# Changes to an antibody Fv directed at an ArnR1-like winged helix-turn-helix protein

The target is an ArnR1-like winged helix-turn-helix domain-containing protein from Thermoprotei.

Target sequence: MKKRSRARIVYDILNHLAFRGSTTITGVSYIARMPYDRAEELVMDLEKRGLVRITKTESGRIVSITDKGLKALEDLEKAIKILEKLGLDTT

Starting Fv, numbered sequentially along each chain: VH: QVQLVQSGAEVKKPGASVKVSCKASGYTFTLYELNWVRQAPGQGLEWIGVIMPMFGRTWLDQKFKDRVTITVDKSTSTAYMELSSLRSEDTAVYYCARFHVEYGALAYWGQGTLVTVSS VL: EIVLTQSPATLSLSPGERATLSCRASESLLYLGIERLNWFQQKPGQPPKLLIHAASTRVSGVPSRFSGSGSGTDFTLTISSLEPEDFAVYFCQQTRSRPWTFGGGTKVEIK

Predicted starting complex, target first:
Amino acid sequence: MKKRSRARIVYDILNHLAFRGSTTITGVSYIARMPYDRAEELVMDLEKRGLVRITKTESGRIVSITDKGLKALEDLEKAIKILEKLGLDTT
Amino acid sequence: QVQLVQSGAEVKKPGASVKVSCKASGYTFTLYELNWVRQAPGQGLEWIGVIMPMFGRTWLDQKFKDRVTITVDKSTSTAYMELSSLRSEDTAVYYCARFHVEYGALAYWGQGTLVTVSS
Amino acid sequence: EIVLTQSPATLSLSPGERATLSCRASESLLYLGIERLNWFQQKPGQPPKLLIHAASTRVSGVPSRFSGSGSGTDFTLTISSLEPEDFAVYFCQQTRSRPWTFGGGTKVEIK
């Protein structure tokens, strides 16, 4: 299987959060197809950038997308489409 | 404050088409999917489909795909749902509804548009 | 597509009584760590109002007498002590997979 770019992985995470709702950090690890520790680092980076919010609940840490994250998702979709039109595979 | 304001009630004959509008305000229209749901009198709720306004991308429940077209006009922040080849069983209140991304649920609803199909 | 079956179709109760509403899914609603089951209240002439998301989380402003529970395929909405404004129709909805589907509803009516 071809390894996805970081841009595509971030797109896939934000897309899930936007259209399927919040998930856990474990859920992000499944979307990203990466180990939990790497997914946690990625989620923390996304939160630092204001693209997601982490809420601690009794059932675990819940990751949800922010308005800034939704804007980033739109920008990422445009960028990925441009790269695909140029023959640059980001999948 | 998120608001969804729909067009007025319509009476149609079988075989006709209807186009219901949903004007959105209080949020960035292009960032959020807008859903359509209907409810026949005294009946439950039935999801029709959804549109992502920025790109016009839609997903429709299979039972509607041949008769429903969902579109947007980004300049007026308005979504449209057109249902063709109307039958009496299409008599219903049609709602637009916006997803709340944190809740993962349809938290914001239009007031509804009654479409009556009778001969 | 996921079928949601609500029972009973009608609950006839008095103010102050406890209401217990059931929603059963044709397949598990657990997806990426979250139970993708929502509860709505609907009064005549009004759109549905979201009460509970993620099976058990109350929406801000919803009274604490409303509680959701359950997991997998079996879910319950409980109203601990009915108030006059709680006599309405209640729907469950799943957002695990498209098409999104609703239960047939439970009408809570005054005895």

All structures and binding changes described here are computational predictions, not experimental observations.

1. Heavy V101I lowers predicted affinity. In the parent sequence, this CDR-H3 valine rests against target A18 and I65. Isoleucine keeps I65 but exchanges A18 for target L70, and heavy L31 loses contact with target E74. Both side chains are nonpolar and β-branched, so the difficulty is probably the room needed for an extra carbon. Valine stays.

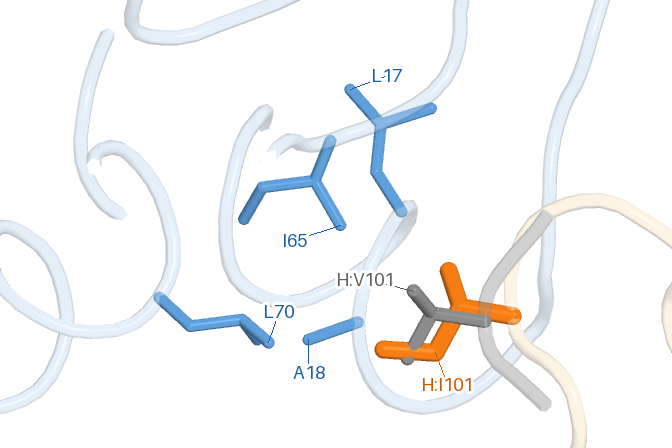
Heavy V101I beside target L17, A18, I65 and L70, with the old side chain gray, the new one orange and target residues blue. Here and below, any dashes link polar atoms that lie close in one sampled model; the text counts only contacts that most of the models share.

2. With light I34Q, the modelled interface deteriorates sharply. The CDR-L1 isoleucine lies against T23 in a target loop, and a flexible, polar amide may be a poor substitute for that compact nonpolar surface. The mutant cannot be placed reliably on the target, so this explanation is tentative. The change is discarded.

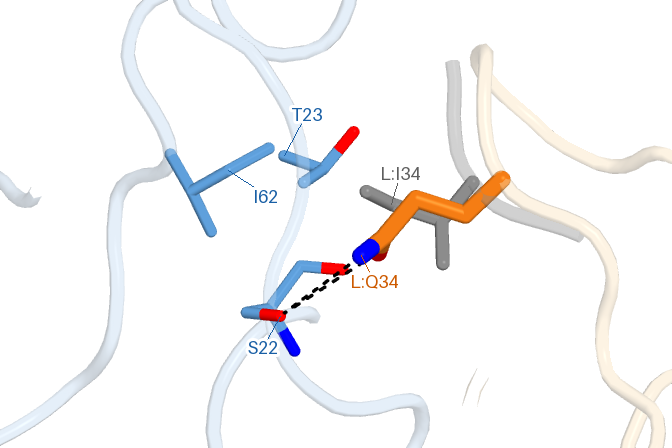
Light I34Q with target S22, T23 and I62.

3. Heavy R57H is computed to be strongly unfavorable. The CDR-H2 arginine forms a salt bridge with target E77, although it also lies near the like charge of target K81. Histidine is shorter and mostly uncharged at neutral pH, so it would be unlikely to preserve the bridge. Its actual contacts are uncertain because the mutant has no dependable binding geometry. Arginine is retained.

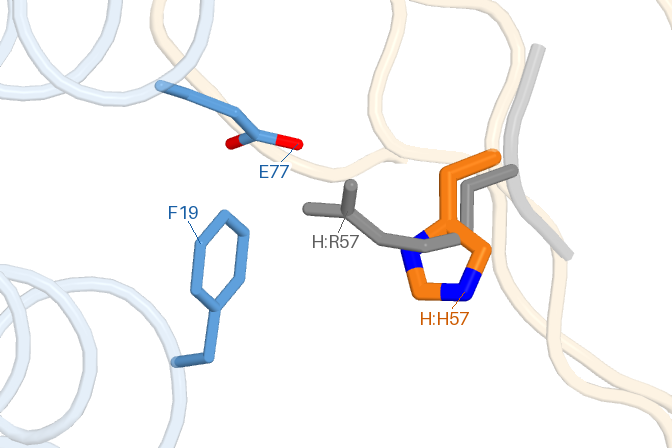
Heavy R57H with target F19 and E77.

4. Predicted binding is essentially unchanged by light W100I. The CDR-L3 tryptophan only grazes target F19, and isoleucine makes no persistent contact with the target. Heavy L31 also loses target K71, at no evident cost. The large ring appears to contribute little directly, but replacing it gains nothing and the parent sequence stands.

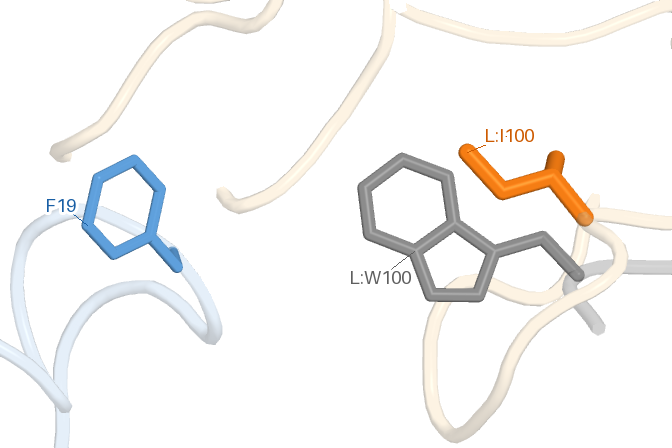
Light W100I with target F19.

5. Light L32I leaves predicted affinity about level. This CDR-L1 leucine packs against G27, Y30 and I31 on a target helix, while its backbone hydrogen-bonds to target T23. Isoleucine preserves all of this and adds target H16, while heavy L31 loses target K71. The nonpolar patch seems to accept either isomer, and leucine is kept.

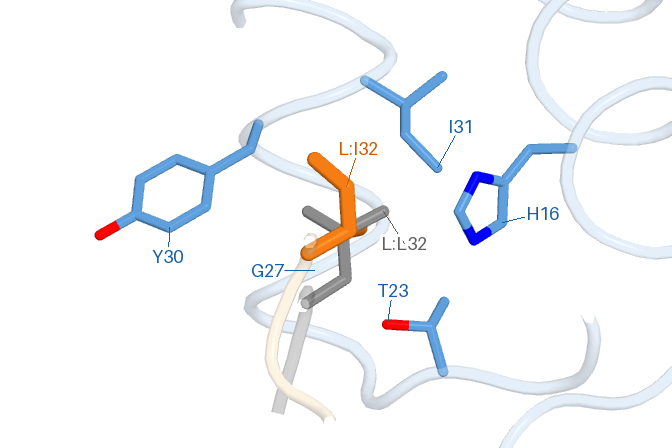
Light L32I with target H16, T23, G27, Y30 and I31.

6. The modelled interface improves with heavy E102F. The CDR-H3 glutamate forms a salt bridge with target R53 and touches target S64. Phenylalanine gives up the bridge, keeps S64, and adds packing on target I62 and a backbone hydrogen bond to target S22. An exposed ion pair is often worth little because water competes for both charges, so covering the strand surface and securing the backbone may repay its loss. This mutant becomes the parent sequence.

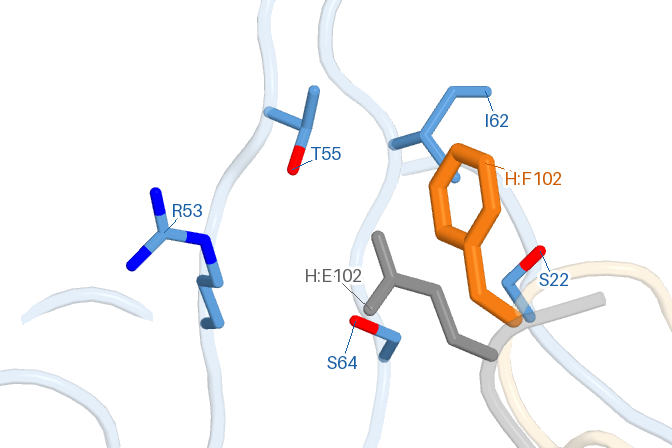
Heavy E102F with target S22, R53, T55, I62 and S64.

7. Heavy V101I, now made alongside heavy F102, again reduces predicted binding. Here valine touches target A18 and I65 and shares a main-chain hydrogen bond with target S22. Isoleucine retains only I65. In addition, heavy F99 loses target F19 and heavy F102 loses target S64. The same result in both backgrounds suggests a tight site where added bulk disturbs neighboring contacts, and valine remains.

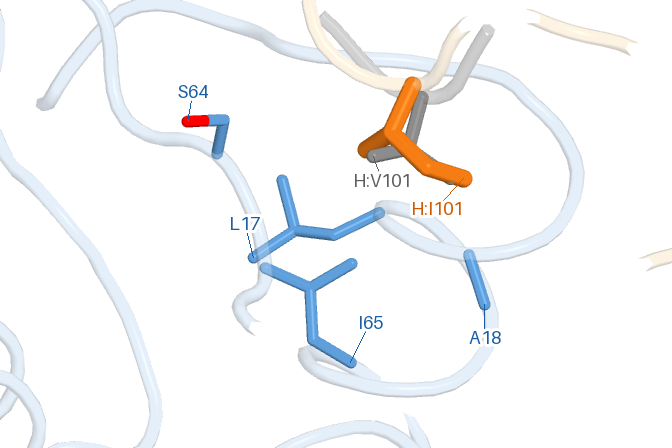
Heavy V101I with target L17, A18, S64 and I65.

8. Predicted affinity falls steeply with heavy L31N. The CDR-H1 leucine lies across L70 and K71 of a target helix. Asparagine holds only L70, and heavy F55 loses target K78. A lysine offers a long hydrocarbon stem as well as a charge, so this surface probably suits leucine better than a short amide. Other mutants lose the K71 contact harmlessly, which points to the polarity of asparagine as the likelier cause. The change is dropped.

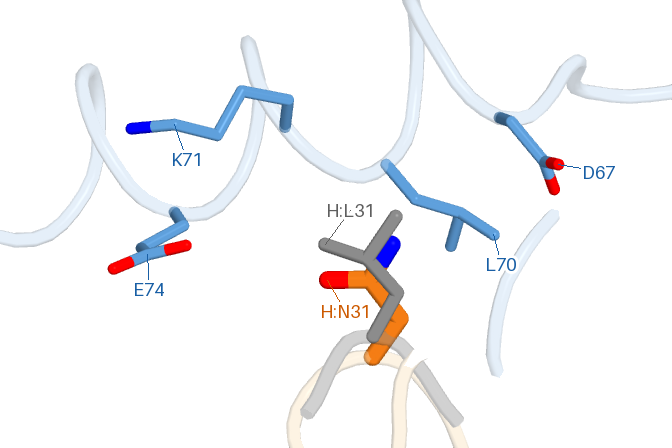
Heavy L31N with target D67, L70, K71 and E74.

9. Heavy T30R is computed to be favorable. Threonine at this CDR-H1 position scarcely reaches target E74, whereas arginine packs against it and forms a salt bridge. Heavy F55 gains target F19 and L73 while losing K78, and heavy F102 gains target T55. The new ion pair and the added packing apparently outweigh any repulsion between arginine and nearby target K71. The change joins heavy E102F in the parent sequence.

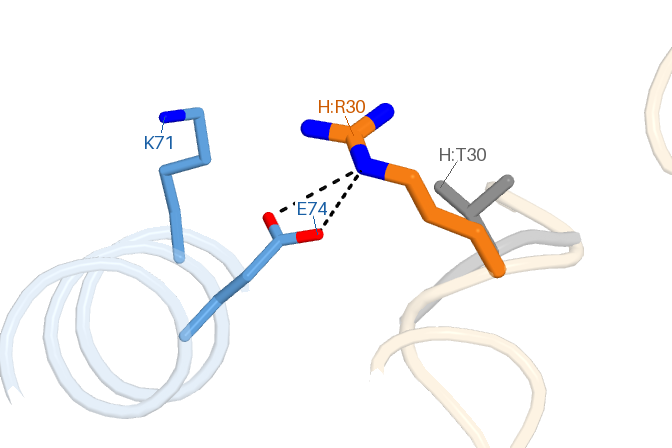
Heavy T30R with target K71 and E74.

10. Light I34W reduces predicted binding. Isoleucine touches only target T23, while tryptophan spreads over target S22, T23, T24 and I62. The wider contact does not explain the decline, though the bulky ring may fit awkwardly against the loop. Together with the glutamine mutant, this suggests a preference for a nonpolar side chain of moderate size. Isoleucine stays.

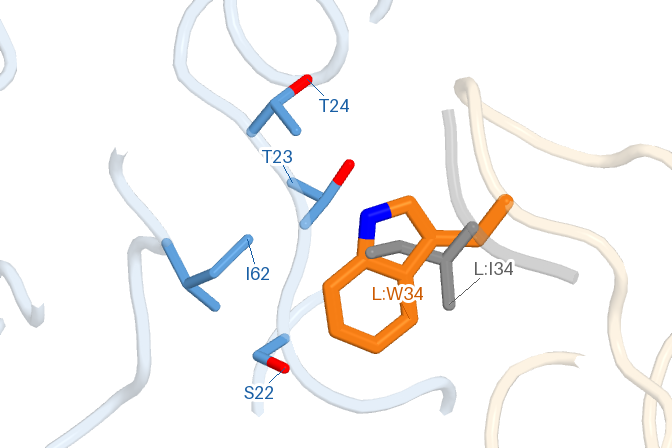
Light I34W with target S22, T23, T24 and I62.

11. Light R98W is computed to be roughly neutral. The CDR-L3 arginine just brushes target F19, and tryptophan finds no lasting partner on the target. An aromatic ring could in principle pack with phenylalanine, but this position seems too peripheral for that. The parent sequence keeps arginine.

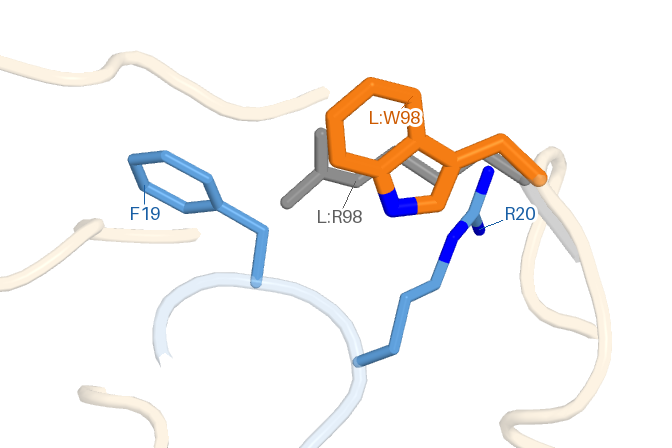
Light R98W with target F19 and R20.

12. Predicted affinity rises with heavy E33L. Both the old and new CDR-H1 side chains pack against target F19, so the partner is the same and the chemistry differs. Leucine presumably covers the ring without the cost of stripping water from a carboxylate. Heavy W59 also comes into contact with F19, although heavy V101 loses target A18 and light Y31 loses a hydrogen bond to target H16. The change is carried forward with heavy T30R and E102F.

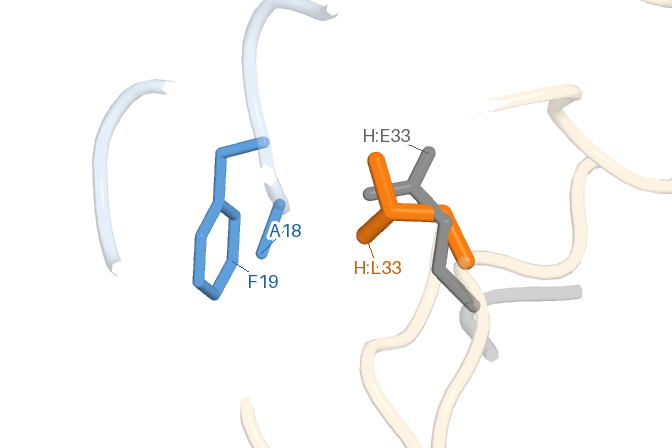
Heavy E33L with target A18 and F19.

13. The reversion heavy F102E makes little difference to predicted binding. Glutamate loses the ring's contacts with target T55 and I62 and does not regain the salt bridge to target R53. It does keep target S64 and the backbone hydrogen bond to target S22, which the starting glutamate lacked. The earlier gain may therefore owe more to backbone placement than to aromatic packing, and this background seems to hold that placement without the ring. Phenylalanine is retained.

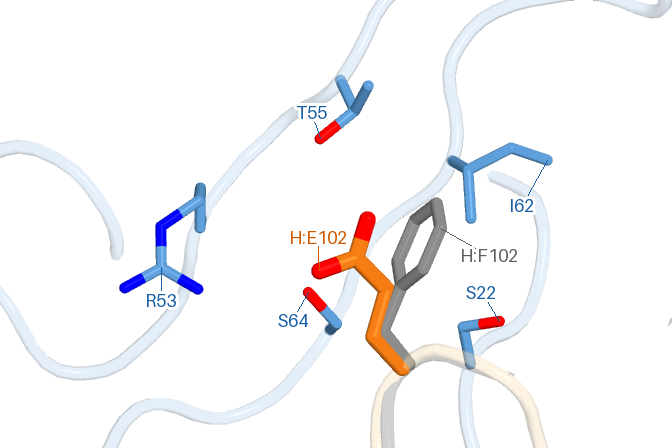
Heavy F102E with target S22, R53, T55, I62 and S64.

14. With heavy F102L, the modelled interface neither improves nor deteriorates appreciably. Like glutamate, leucine gives up target T55 and I62 but keeps target S64 and the backbone bond to target S22. Aromatic, aliphatic and acidic side chains thus fare alike here, consistent with the main chain providing the useful interaction. The parent sequence stands.

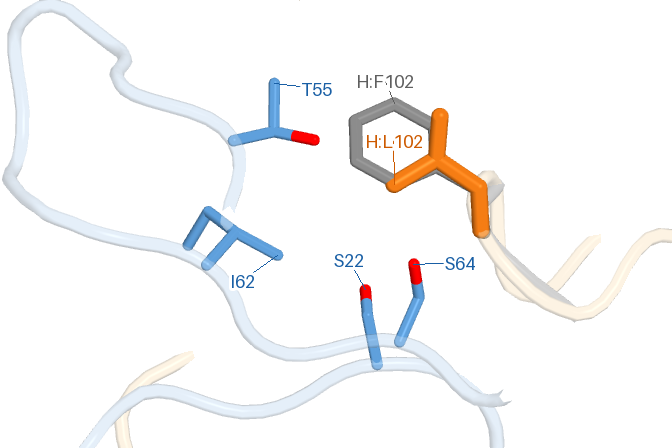
Heavy F102L with target S22, T55, I62 and S64.

15. Predicted affinity holds steady with heavy M52I. Methionine and isoleucine at this CDR-H2 position both pack against target F19, and in the mutant heavy V101 recovers target A18. Nonpolar cover for the ring appears to be adequate with either shape. Methionine is kept.

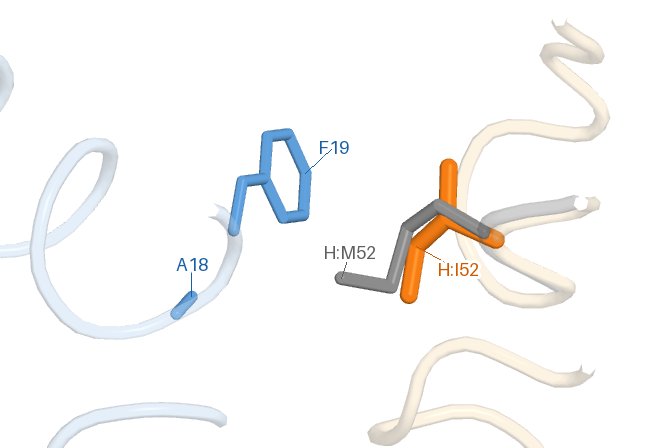
Heavy M52I with target A18 and F19.

The best design overall is the mutant from paragraph 12, which carries heavy T30R, E33L and E102F and the original light chain. Its predicted binding is greatly improved over the starting Fv, and its interface is modelled with confidence.

Final Fv: VH: QVQLVQSGAEVKKPGASVKVSCKASGYTFRLYLLNWVRQAPGQGLEWIGVIMPMFGRTWLDQKFKDRVTITVDKSTSTAYMELSSLRSEDTAVYYCARFHVFYGALAYWGQGTLVTVSS VL: EIVLTQSPATLSLSPGERATLSCRASESLLYLGIERLNWFQQKPGQPPKLLIHAASTRVSGVPSRFSGSGSGTDFTLTISSLEPEDFAVYFCQQTRSRPWTFGGGTKVEIK

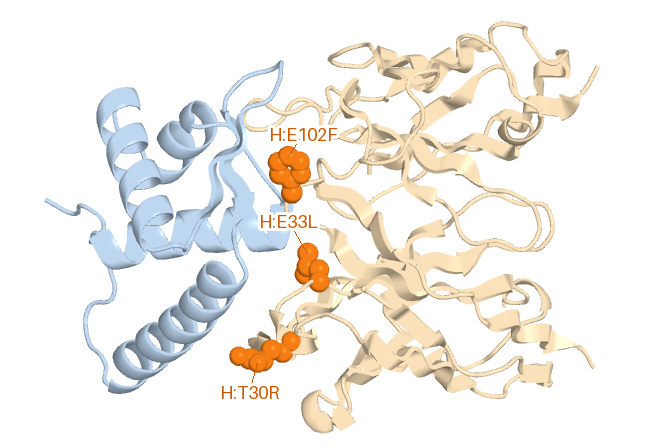
The whole final complex, with the target pale blue, the binder pale orange and the side chains that differ from the start as orange spheres.

The predictions favor a binder that surrounds target F19 with nonpolar side chains, here heavy L33, M52, F55, W59 and F99. Along the target helix bearing L70, K71 and E74, they favor leucine at heavy 31 and an arginine at heavy 30 that reaches E74, while heavy Y32 hydrogen-bonds to target D67. The target stretch from R20 to T23 is held by hydrogen bonds involving the main chain, from heavy V101 and F102 and light L32, R36 and R96. Heavy 101 suits the small valine, light 34 suits isoleucine, and light 32 accepts leucine or isoleucine against target G27, Y30 and I31. Heavy 102 becomes tolerant once the other changes are present, and the replacements at light 98 and 100 matter little.

The predictions disfavor a charge at heavy 33, polar amides at heavy 31 and light 34, and extra bulk at heavy 101 or light 34. They also disfavor histidine in place of heavy R57, although that arginine's salt bridge to target E77 is absent from the final model.